Design review of an antibody Fv against a bacterial four helix bundle protein

A phenylalanine near the C-terminus of the target, a bacterial four helix bundle protein, stands out in this site, with side chains from both chains of the starting antibody Fv gathered around it. All structures and binding outcomes here are computed rather than measured.

Target sequence: MERRISEADWKVFREVRVSALDRFCEHVLSEAGRLVAETGQSSHQRYLAVFKLIERMDKKLGDTFDDPRRSTALLQLMLMRSQDLLTEEEFARFSSETRATVQGVLESFFA

Starting design: VH: EVQLVQSGAEVKKPGSSVKVSCKASGYNDWYLATHWVRQAPGQGLEWIGYIFEILGKTKYAQKFQGRVTLTSDKSTSTAYMELSSLRSEDTAVYYCARHLDYRIRLNVWGQGTTVTVSS VL: DIQMTQSPSSLSASVGDRVTITCRASEHITEKLSWYQQKPGKVPKLLIYNNDKLAEGVPSRFSGSGSGTDFTLTISSLQPEDVATYYCQHHRKGLFTFGQGTRLEIK

The predicted pose of the binder on its target:
């Protein structure tokens, strides 16, 4: 069975990916700012907290966004959806088949 | 075609741990969930849990919570199940199973790994 | 966890008989149910997924039906090669629990 999305859904994917990536990065930068400002921690502790955040989140960024292909787009879309990186309007732009597939997998595994 | 090849039989003492491997070969599909299922002699299939590494999700049946750990190594396309605090009732054949697509069903099964727990 | 109870636990039937096996979930699972066949000494094999969809290469004498909490696997005309244990499995809420199995034998 095909793991590829349709060409129409691929076009939507490429467009929403840009916005989703920016939202991902904004969340990470917001958390980094909070860690930098943590008044109960030494400068070294705050440095290490920010480093660990970036290291962890860079791996997740790569898994979610890197090297988009038609064959991996459904999985990457599932990752974006599960992380709340898509608006409902953006998700609605995908075909009913793609939306049902994404929702079905997430419901089965993310209960 | 995708094949799942599991590590060999194990004989263990009560209280110890076992780690079973499950290597996928053929079509490179390491990003789908891998399930673990066991079957004690003469008994039915018992679901242990899954690991869906790329989605950052693992889940265990309540019976195994606290004793089982599922991991995977993307670079070798290998999933692992570790079961600790072994008892005689853990004697079973342990299977790994995987999805071939995003339809929720277990299409491919490993050959099974016999784990015997005896004093 | 959601429990799956199969009935009967075992049955014996003649070649050509219509066989039904039931599976009851402890709570509503929608269409999220599969059926597996395990012949003696073999690994499990998928028969039915998503309640009523036949897996590739499975004979059309097998069918699944039901909804909500009650599900049925039917073999319309039993064949000698159908001797096996049959398992249902749900996949609701991140759990993938099997029923206890139904052993089918030929009279």
């Amino acid at each position: 069975m095909e793991r590829r999305i349709s060409e129409a859904d691929w076009k939507v994917f490429r467009e929403v990916r840009v916005s989703a990536l920016d939202r991902f990065c904004e969340h990470v930068l917001s958390e980094a700012g909070r860690l930098v400002a943590e008044t109960g921690q030494s400068s070294h502790q705050r440095y290490l907290a920010v480093f660990k955040l970036i290291e962890r989140m860079d791996k997740k960024l790569g898994d979610t966004f890197d090297d988009p292909r038609r064959s991996t787009a459904l999985l990457q879309l599932m990752l974006m959806r599960s992380q709340d990186l898509l608006t409902e309007e953006e998700f609605a732009r995908f075909s009913s088949e793609t939306r049902a597939t994404v929702q079905g997998v997430l419901e089965s595994f993310f209960a | 075609e995708v094949q799942l090849v599991q590590s060999g039989a194990e004989v263990k003492k009560p209280g110890s741990s076992v780690k079973v491997s499950c290597k996928a070969s053929g079509y490179n599909d390491w990003y789908l969930a891998t399930h673990w299922v066991r079957q004690a002699p003469g008994q039915g299939l018992e679901w242990i849990g899954y690991i869906f590494e790329i989605l950052g999700k693992t889940k265990y049946a309540q019976k195994f919570q606290g004793r089982v750990t599922l991991t995977s190594d993307k670079s070798t396309s290998t999933a692992y199940m570790e079961l600790s605090s072994l008892r005689s009732e853990d004697t079973a054949v342990y299977y790994c199973a995987r999805h071939l697509d995003y339809r929720i069903r277990l299409n491919v099964w490993g050959q099974g790994t016999t784990v015997t727990v005896s004093s | 966890d959601i429990q799956m109870t199969q009935s009967p636990s075992s049955l014996s039937a003649s070649v050509g008989d219509r066989v039904t096996i039931t599976c009851r979930a402890s709570e509503h699972i929608t269409e999220k149910l599969s059926w597996y066949q395990q012949k003696p000494g073999k690994v499990p094999k998928l028969l039915i997924y998503n309640n009523d969809k036949l897996a590739e290469g499975v004979p059309s004498r097998f069918s699944g039906s039901g909804s909500g909490t009650d599900f049925t696997l039917t073999i319309s005309s039993l064949q000698p090669e159908d001797v096996a244990t049959y398992y249902c499995q749900h996949h609701r809420k991140g759990l993938f629990t099997f029923g206890q199995g139904t052993r089918l034998e030929i009279k």

Numbering is sequential along each chain. Antibody residues are marked heavy or light, and unmarked residues belong to the target. The phenylalanine is F109, initially surrounded by heavy A33, heavy Y50, heavy F52, heavy H99 and light F96. Heavy Y102 lies against R3 and the helical residues L74, L75 and M78. Each variant is made from, and compared with, the best design so far, called the template.

The first variant combines heavy Y31I in CDR-H1 with heavy R103S in CDR-H3. The tyrosine only grazes L75, and the arginine has no steady partner. Computed binding goes up, and this becomes the template. The isoleucine still grazes L75 and the serine brushes M1, while heavy F52 gains F110 and light H91 gains S108. The benefit may be indirect, and neither substitution can be credited alone.

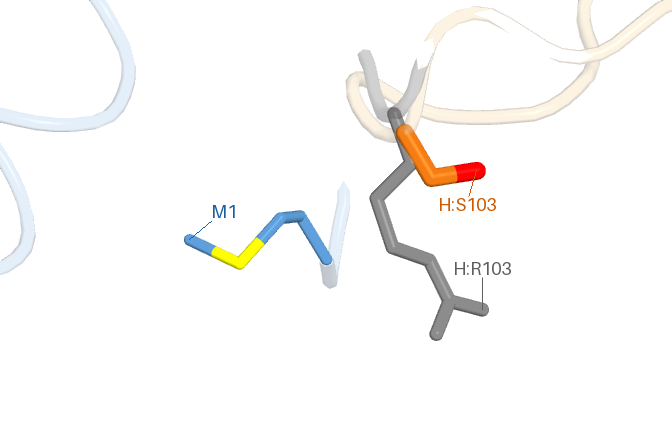
Heavy R103S beside target M1, with the old side chain gray, the new one orange and the target blue. In every panel, a dashed line is a polar contact in that particular model; a bond that most other predictions lack is treated as absent in the text.

Heavy D101N in CDR-H3 comes with light K32Y in CDR-L1. The aspartate rests against M1, and the lysine skims G104 and S108. The pair is predicted to bind much more weakly and is dropped. The asparagine hydrogen-bonds to the M1 backbone and the tyrosine to E107, but heavy-chain contacts with V105, F109 and F110 are lost. The new polar bonds may not repay that nonpolar loss.

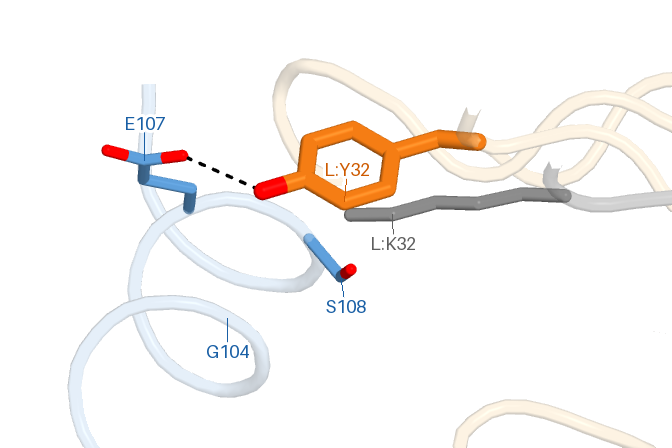
Light K32Y with target G104, E107 and S108.

Heavy W30E replaces a CDR-H1 tryptophan that lies across R3, T72 and L75. The result is a predicted loss, so the template stays. The glutamate sits against E2, bringing like charges together, and probably cannot replace the broad surface of the ring.

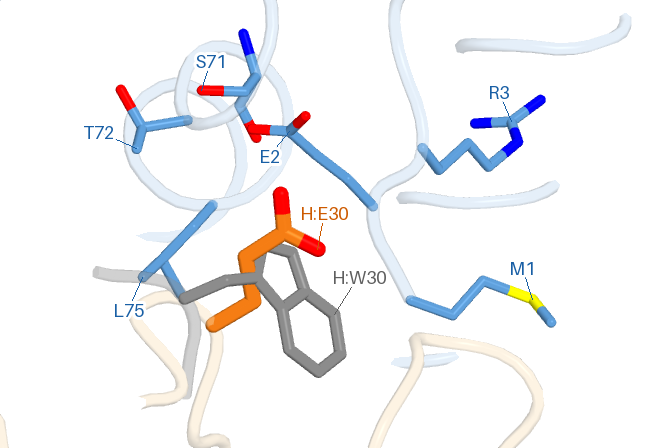
Heavy W30E with target E2, R3, T72 and L75.

Heavy Y102K changes a CDR-H3 tyrosine that touches E2, R3, L74, L75, M78, T101 and V105 and hydrogen-bonds to the L75 backbone. Computed binding goes down sharply, and the tyrosine is kept. Lysine retains only L74 and T101, suggesting that a slender, charged chain fills this largely nonpolar pocket poorly.

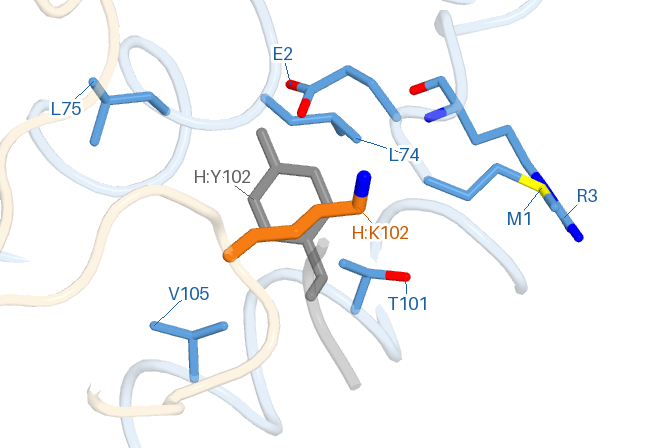
Heavy Y102K among target R3, L74, L75, T101 and V105.

In CDR-H2, heavy K57L alters a lysine that leans on F110. The substitution is predicted to diminish binding and is set aside. Leucine reaches both F109 and F110, but heavy L32 loses F109, heavy F52 loses F110 and light H91 loses S108. The added contact seems to come at its neighbours' expense.

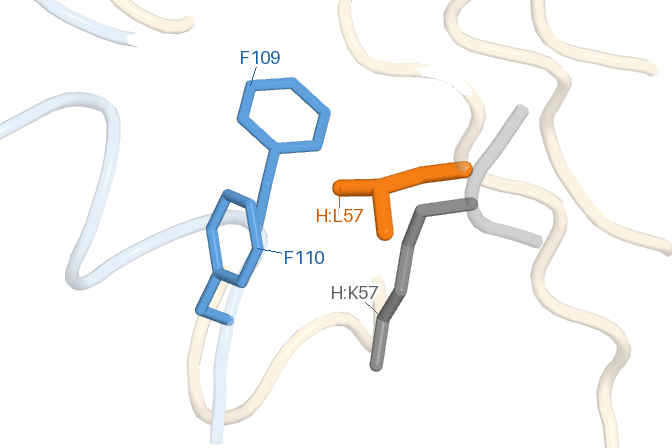
Heavy K57L beside target F109 and F110.

Light F96I replaces the CDR-L3 ring that meets F109. A large predicted loss follows, leaving the template unchanged. Isoleucine makes no lasting target contact, probably because its shorter, branched side chain cannot reach as far as the ring.

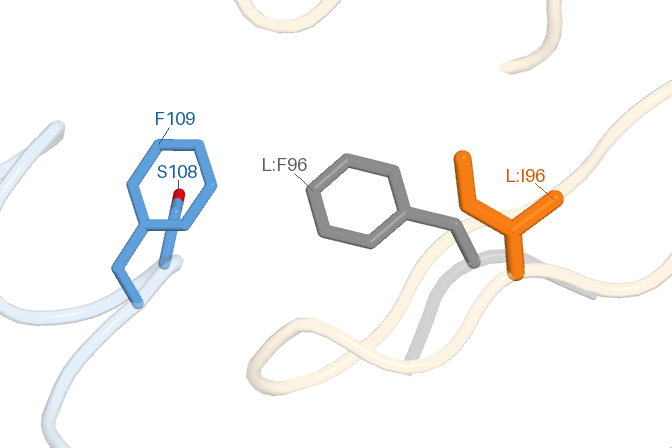
Light F96I with target S108 and F109.

Light K32Q changes the lysine that skims G104 and S108. Computed binding is essentially unchanged, and the lysine stays. Glutamine hydrogen-bonds to S108, while light H91 loses S108 and light K93 loses A111, so the changes may cancel.

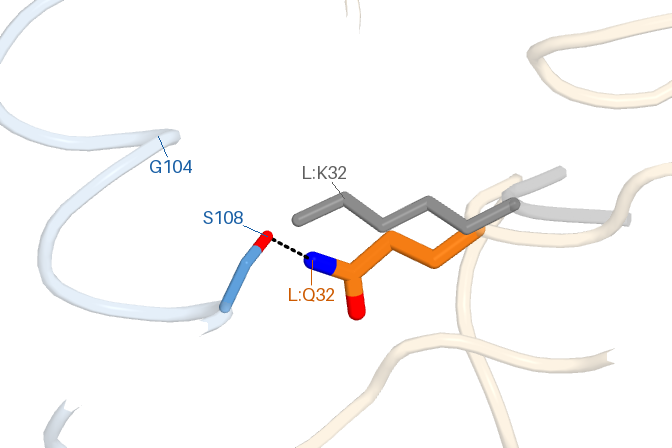
Light K32Q near target G104 and S108.

Heavy H35M replaces a CDR-H1 histidine at the fringe of F109. This variant is predicted to bind far more weakly and is discarded. Methionine makes fuller contact with F109, heavy I54 gains D63, and light H91 loses S108. These contacts do not explain so large a drop; the histidine may help shape the pocket.

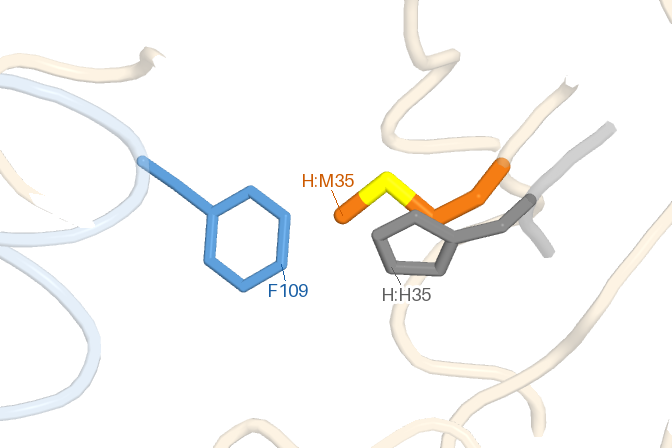
Heavy H35M next to target F109.

Heavy L32Y and heavy Y102D are made together. The CDR-H1 leucine touches V105 and F109, and the tyrosine occupies the pocket around L74, L75 and M78. Computed binding falls steeply, and neither is carried forward. Heavy Y32 finds no steady partner, while heavy D102 touches T101 and forms a salt bridge with R3. Lost nonpolar contact at both positions is a likely cause, though their shares cannot be separated.

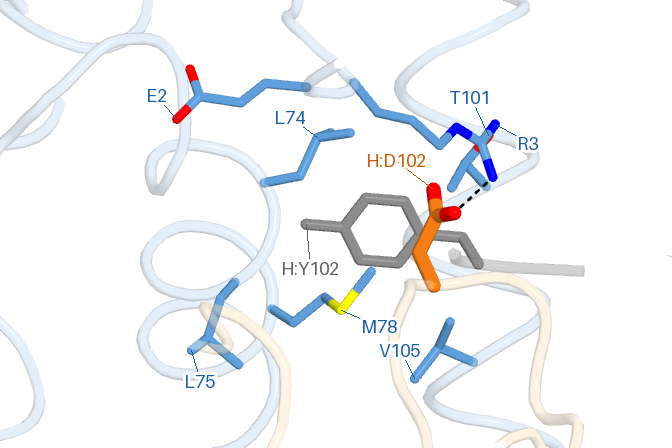
Heavy Y102D with target R3, L74, L75, M78 and T101.

Another variant pairs heavy D101N with heavy Y102K, replacing the aspartate against M1 and the same pocket tyrosine. The predicted loss is large, and the template stands. Asparagine has no stable contact, and lysine reaches only R3 and L74. Heavy Y102K was already costly alone, so this says little about the asparagine.

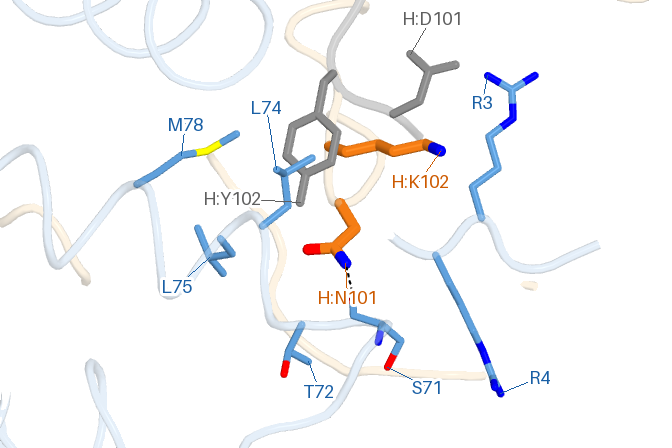
Heavy Y102K and heavy D101N with target R3, L74, L75 and M78.

Heavy I54G removes a CDR-H2 side chain that rests on L79. The variant is predicted to bind more tightly and becomes the template. Glycine only brushes D63 and L79, but heavy F52 now reaches L79 and heavy L55 gains K60 and Q83, although light H91 loses S108. Less bulk or a freer backbone may let the loop settle against the helices.

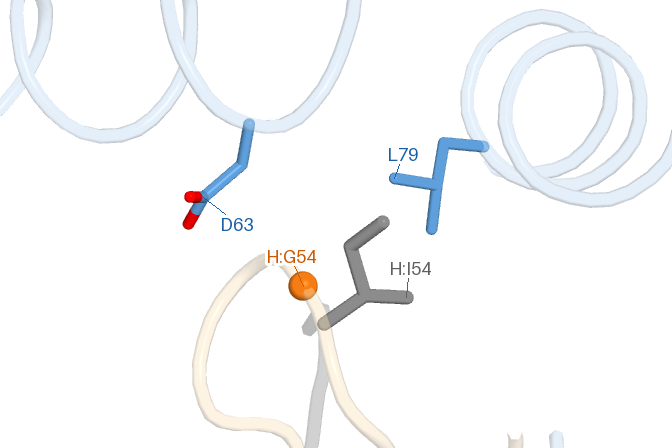
Heavy I54G near target D63 and L79.

Heavy D101N is then made alone, in a template where the aspartate lightly touches M1 and R3. It is predicted to diminish binding greatly and is not kept. Asparagine grazes M1 and E2, while heavy W30 loses R3 and heavy Y102 loses R3 and T101. The negative charge may help hold R3 beside those rings, and its removal could have contributed to both earlier pairs containing this substitution.

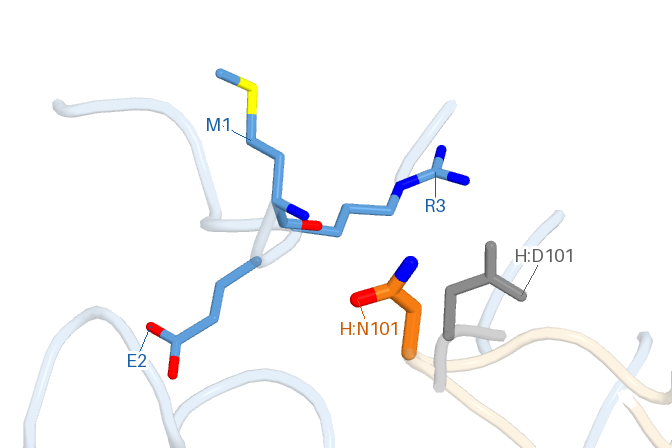
Heavy D101N with target M1, E2 and R3.

Heavy A33G takes away a CDR-H1 methyl group that sits against F109. Computed binding goes far down, so alanine remains. Glycine makes no steady contact, heavy L32 also loses F109, and heavy W30 loses R3 and L75. Although heavy L55 picks up L75, M78 and F109, the pattern suggests a loosened CDR-H1.

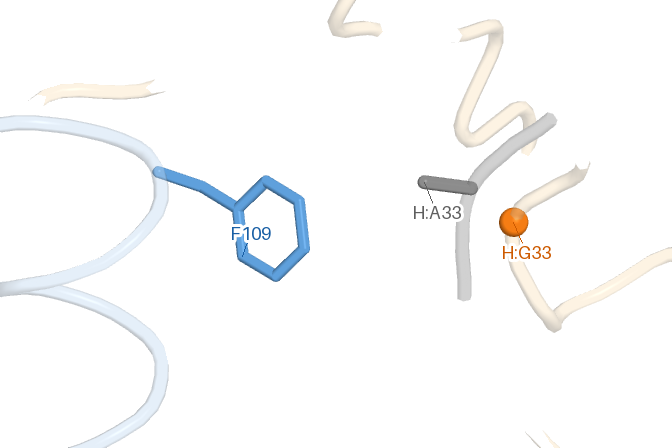
Heavy A33G beside target F109.

Heavy Y50F removes the hydroxyl from a CDR-H2 tyrosine that both lies against F109 and hydrogen-bonds to its backbone. Predicted binding holds about level, and the template is retained. Phenylalanine keeps the ring contact without the bond, while heavy L55 loses K60 and light K32 loses a salt bridge with E107. The ring appears to matter more than the hydroxyl.

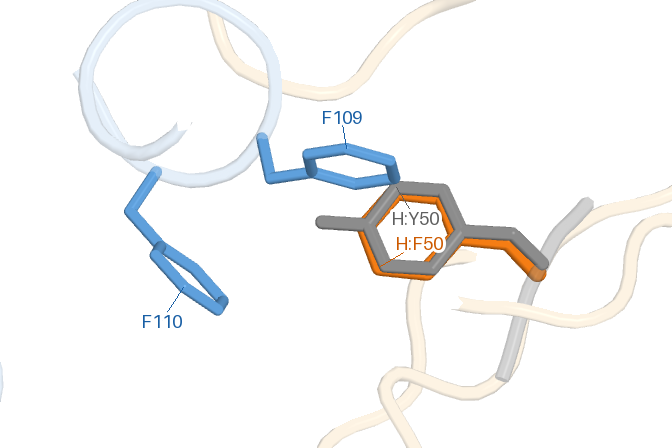
Heavy Y50F with target F109 and F110.

Heavy L100D replaces a CDR-H3 leucine in marginal contact with R3. The variant is predicted to bind much more weakly and is dropped. Aspartate has no steady target partner, heavy L32 loses F109, and heavy F52 loses L79 and F110, though heavy L55 gains L75. The leucine may support the loops from within, a role that a charged group would suit poorly.

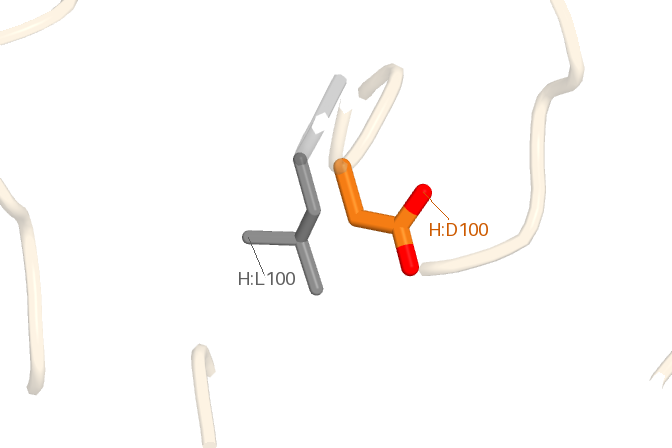
Heavy L100D, with no target residue near enough to be drawn.

Heavy W30E is tried on the current template, where the tryptophan covers R3 and L75. Computed binding goes down, and the tryptophan stays. Glutamate now touches T72 and L75, and heavy Y102 loses E2. No close approach of like charges appears this time, so losing the ring and its R3 contact better explains both results at this position.

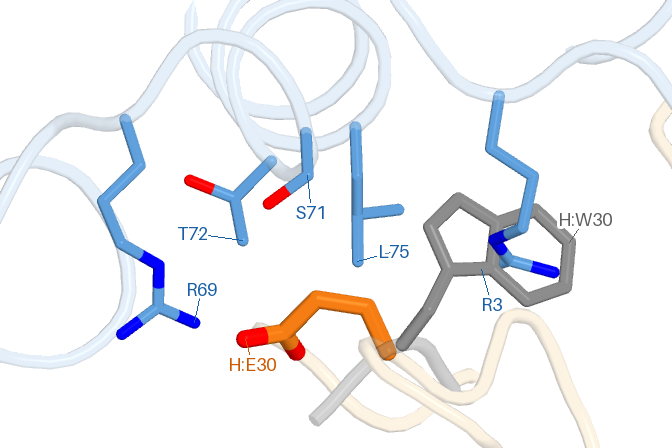
Heavy W30E with target R3, R69, S71, T72 and L75.

The best design overall carries heavy Y31I, heavy I54G and heavy R103S, and is predicted to bind far more tightly than the start, with a confidently modelled interface.

Final design: VH: EVQLVQSGAEVKKPGSSVKVSCKASGYNDWILATHWVRQAPGQGLEWIGYIFEGLGKTKYAQKFQGRVTLTSDKSTSTAYMELSSLRSEDTAVYYCARHLDYSIRLNVWGQGTTVTVSS VL: DIQMTQSPSSLSASVGDRVTITCRASEHITEKLSWYQQKPGKVPKLLIYNNDKLAEGVPSRFSGSGSGTDFTLTISSLQPEDVATYYCQHHRKGLFTFGQGTRLEIK

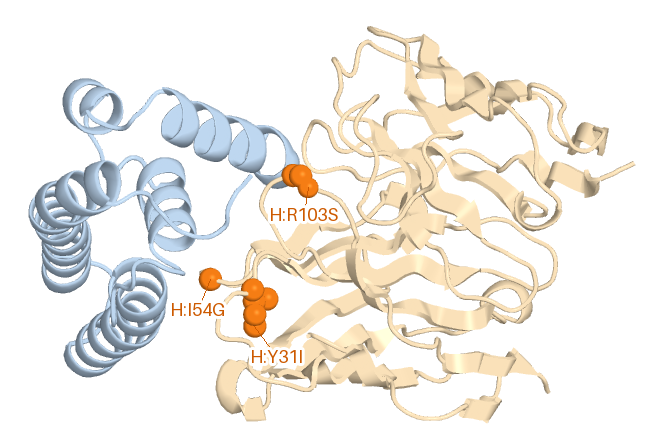
The final complex, with the target pale blue, the binder pale orange and side chains that differ from the start as orange spheres.

The predictions favor a snug, largely aromatic enclosure for F109, with phenylalanine at light 96, alanine at heavy 33, histidine at heavy 35, and either tyrosine or phenylalanine at heavy 50. Heavy L32, heavy F52, heavy H99 and heavy I104 complete it in the model, though none is tested alone. On the neighbouring surface, they favor tyrosine at heavy 102 against L74, L75 and M78, tryptophan at heavy 30 across R3 and L75, and lysine over leucine at heavy 57 beside F110.

Positions with little direct contact also count: computed binding prefers glycine to isoleucine at heavy 54, and favors keeping heavy L100 and heavy D101, whereas light 32 accepts glutamine. The changes to avoid are trading the aromatic anchors for charged or smaller side chains, trimming heavy A33, and adding a local hydrogen bond or hydrophobic contact at the cost of the surrounding fit around F109 and F110.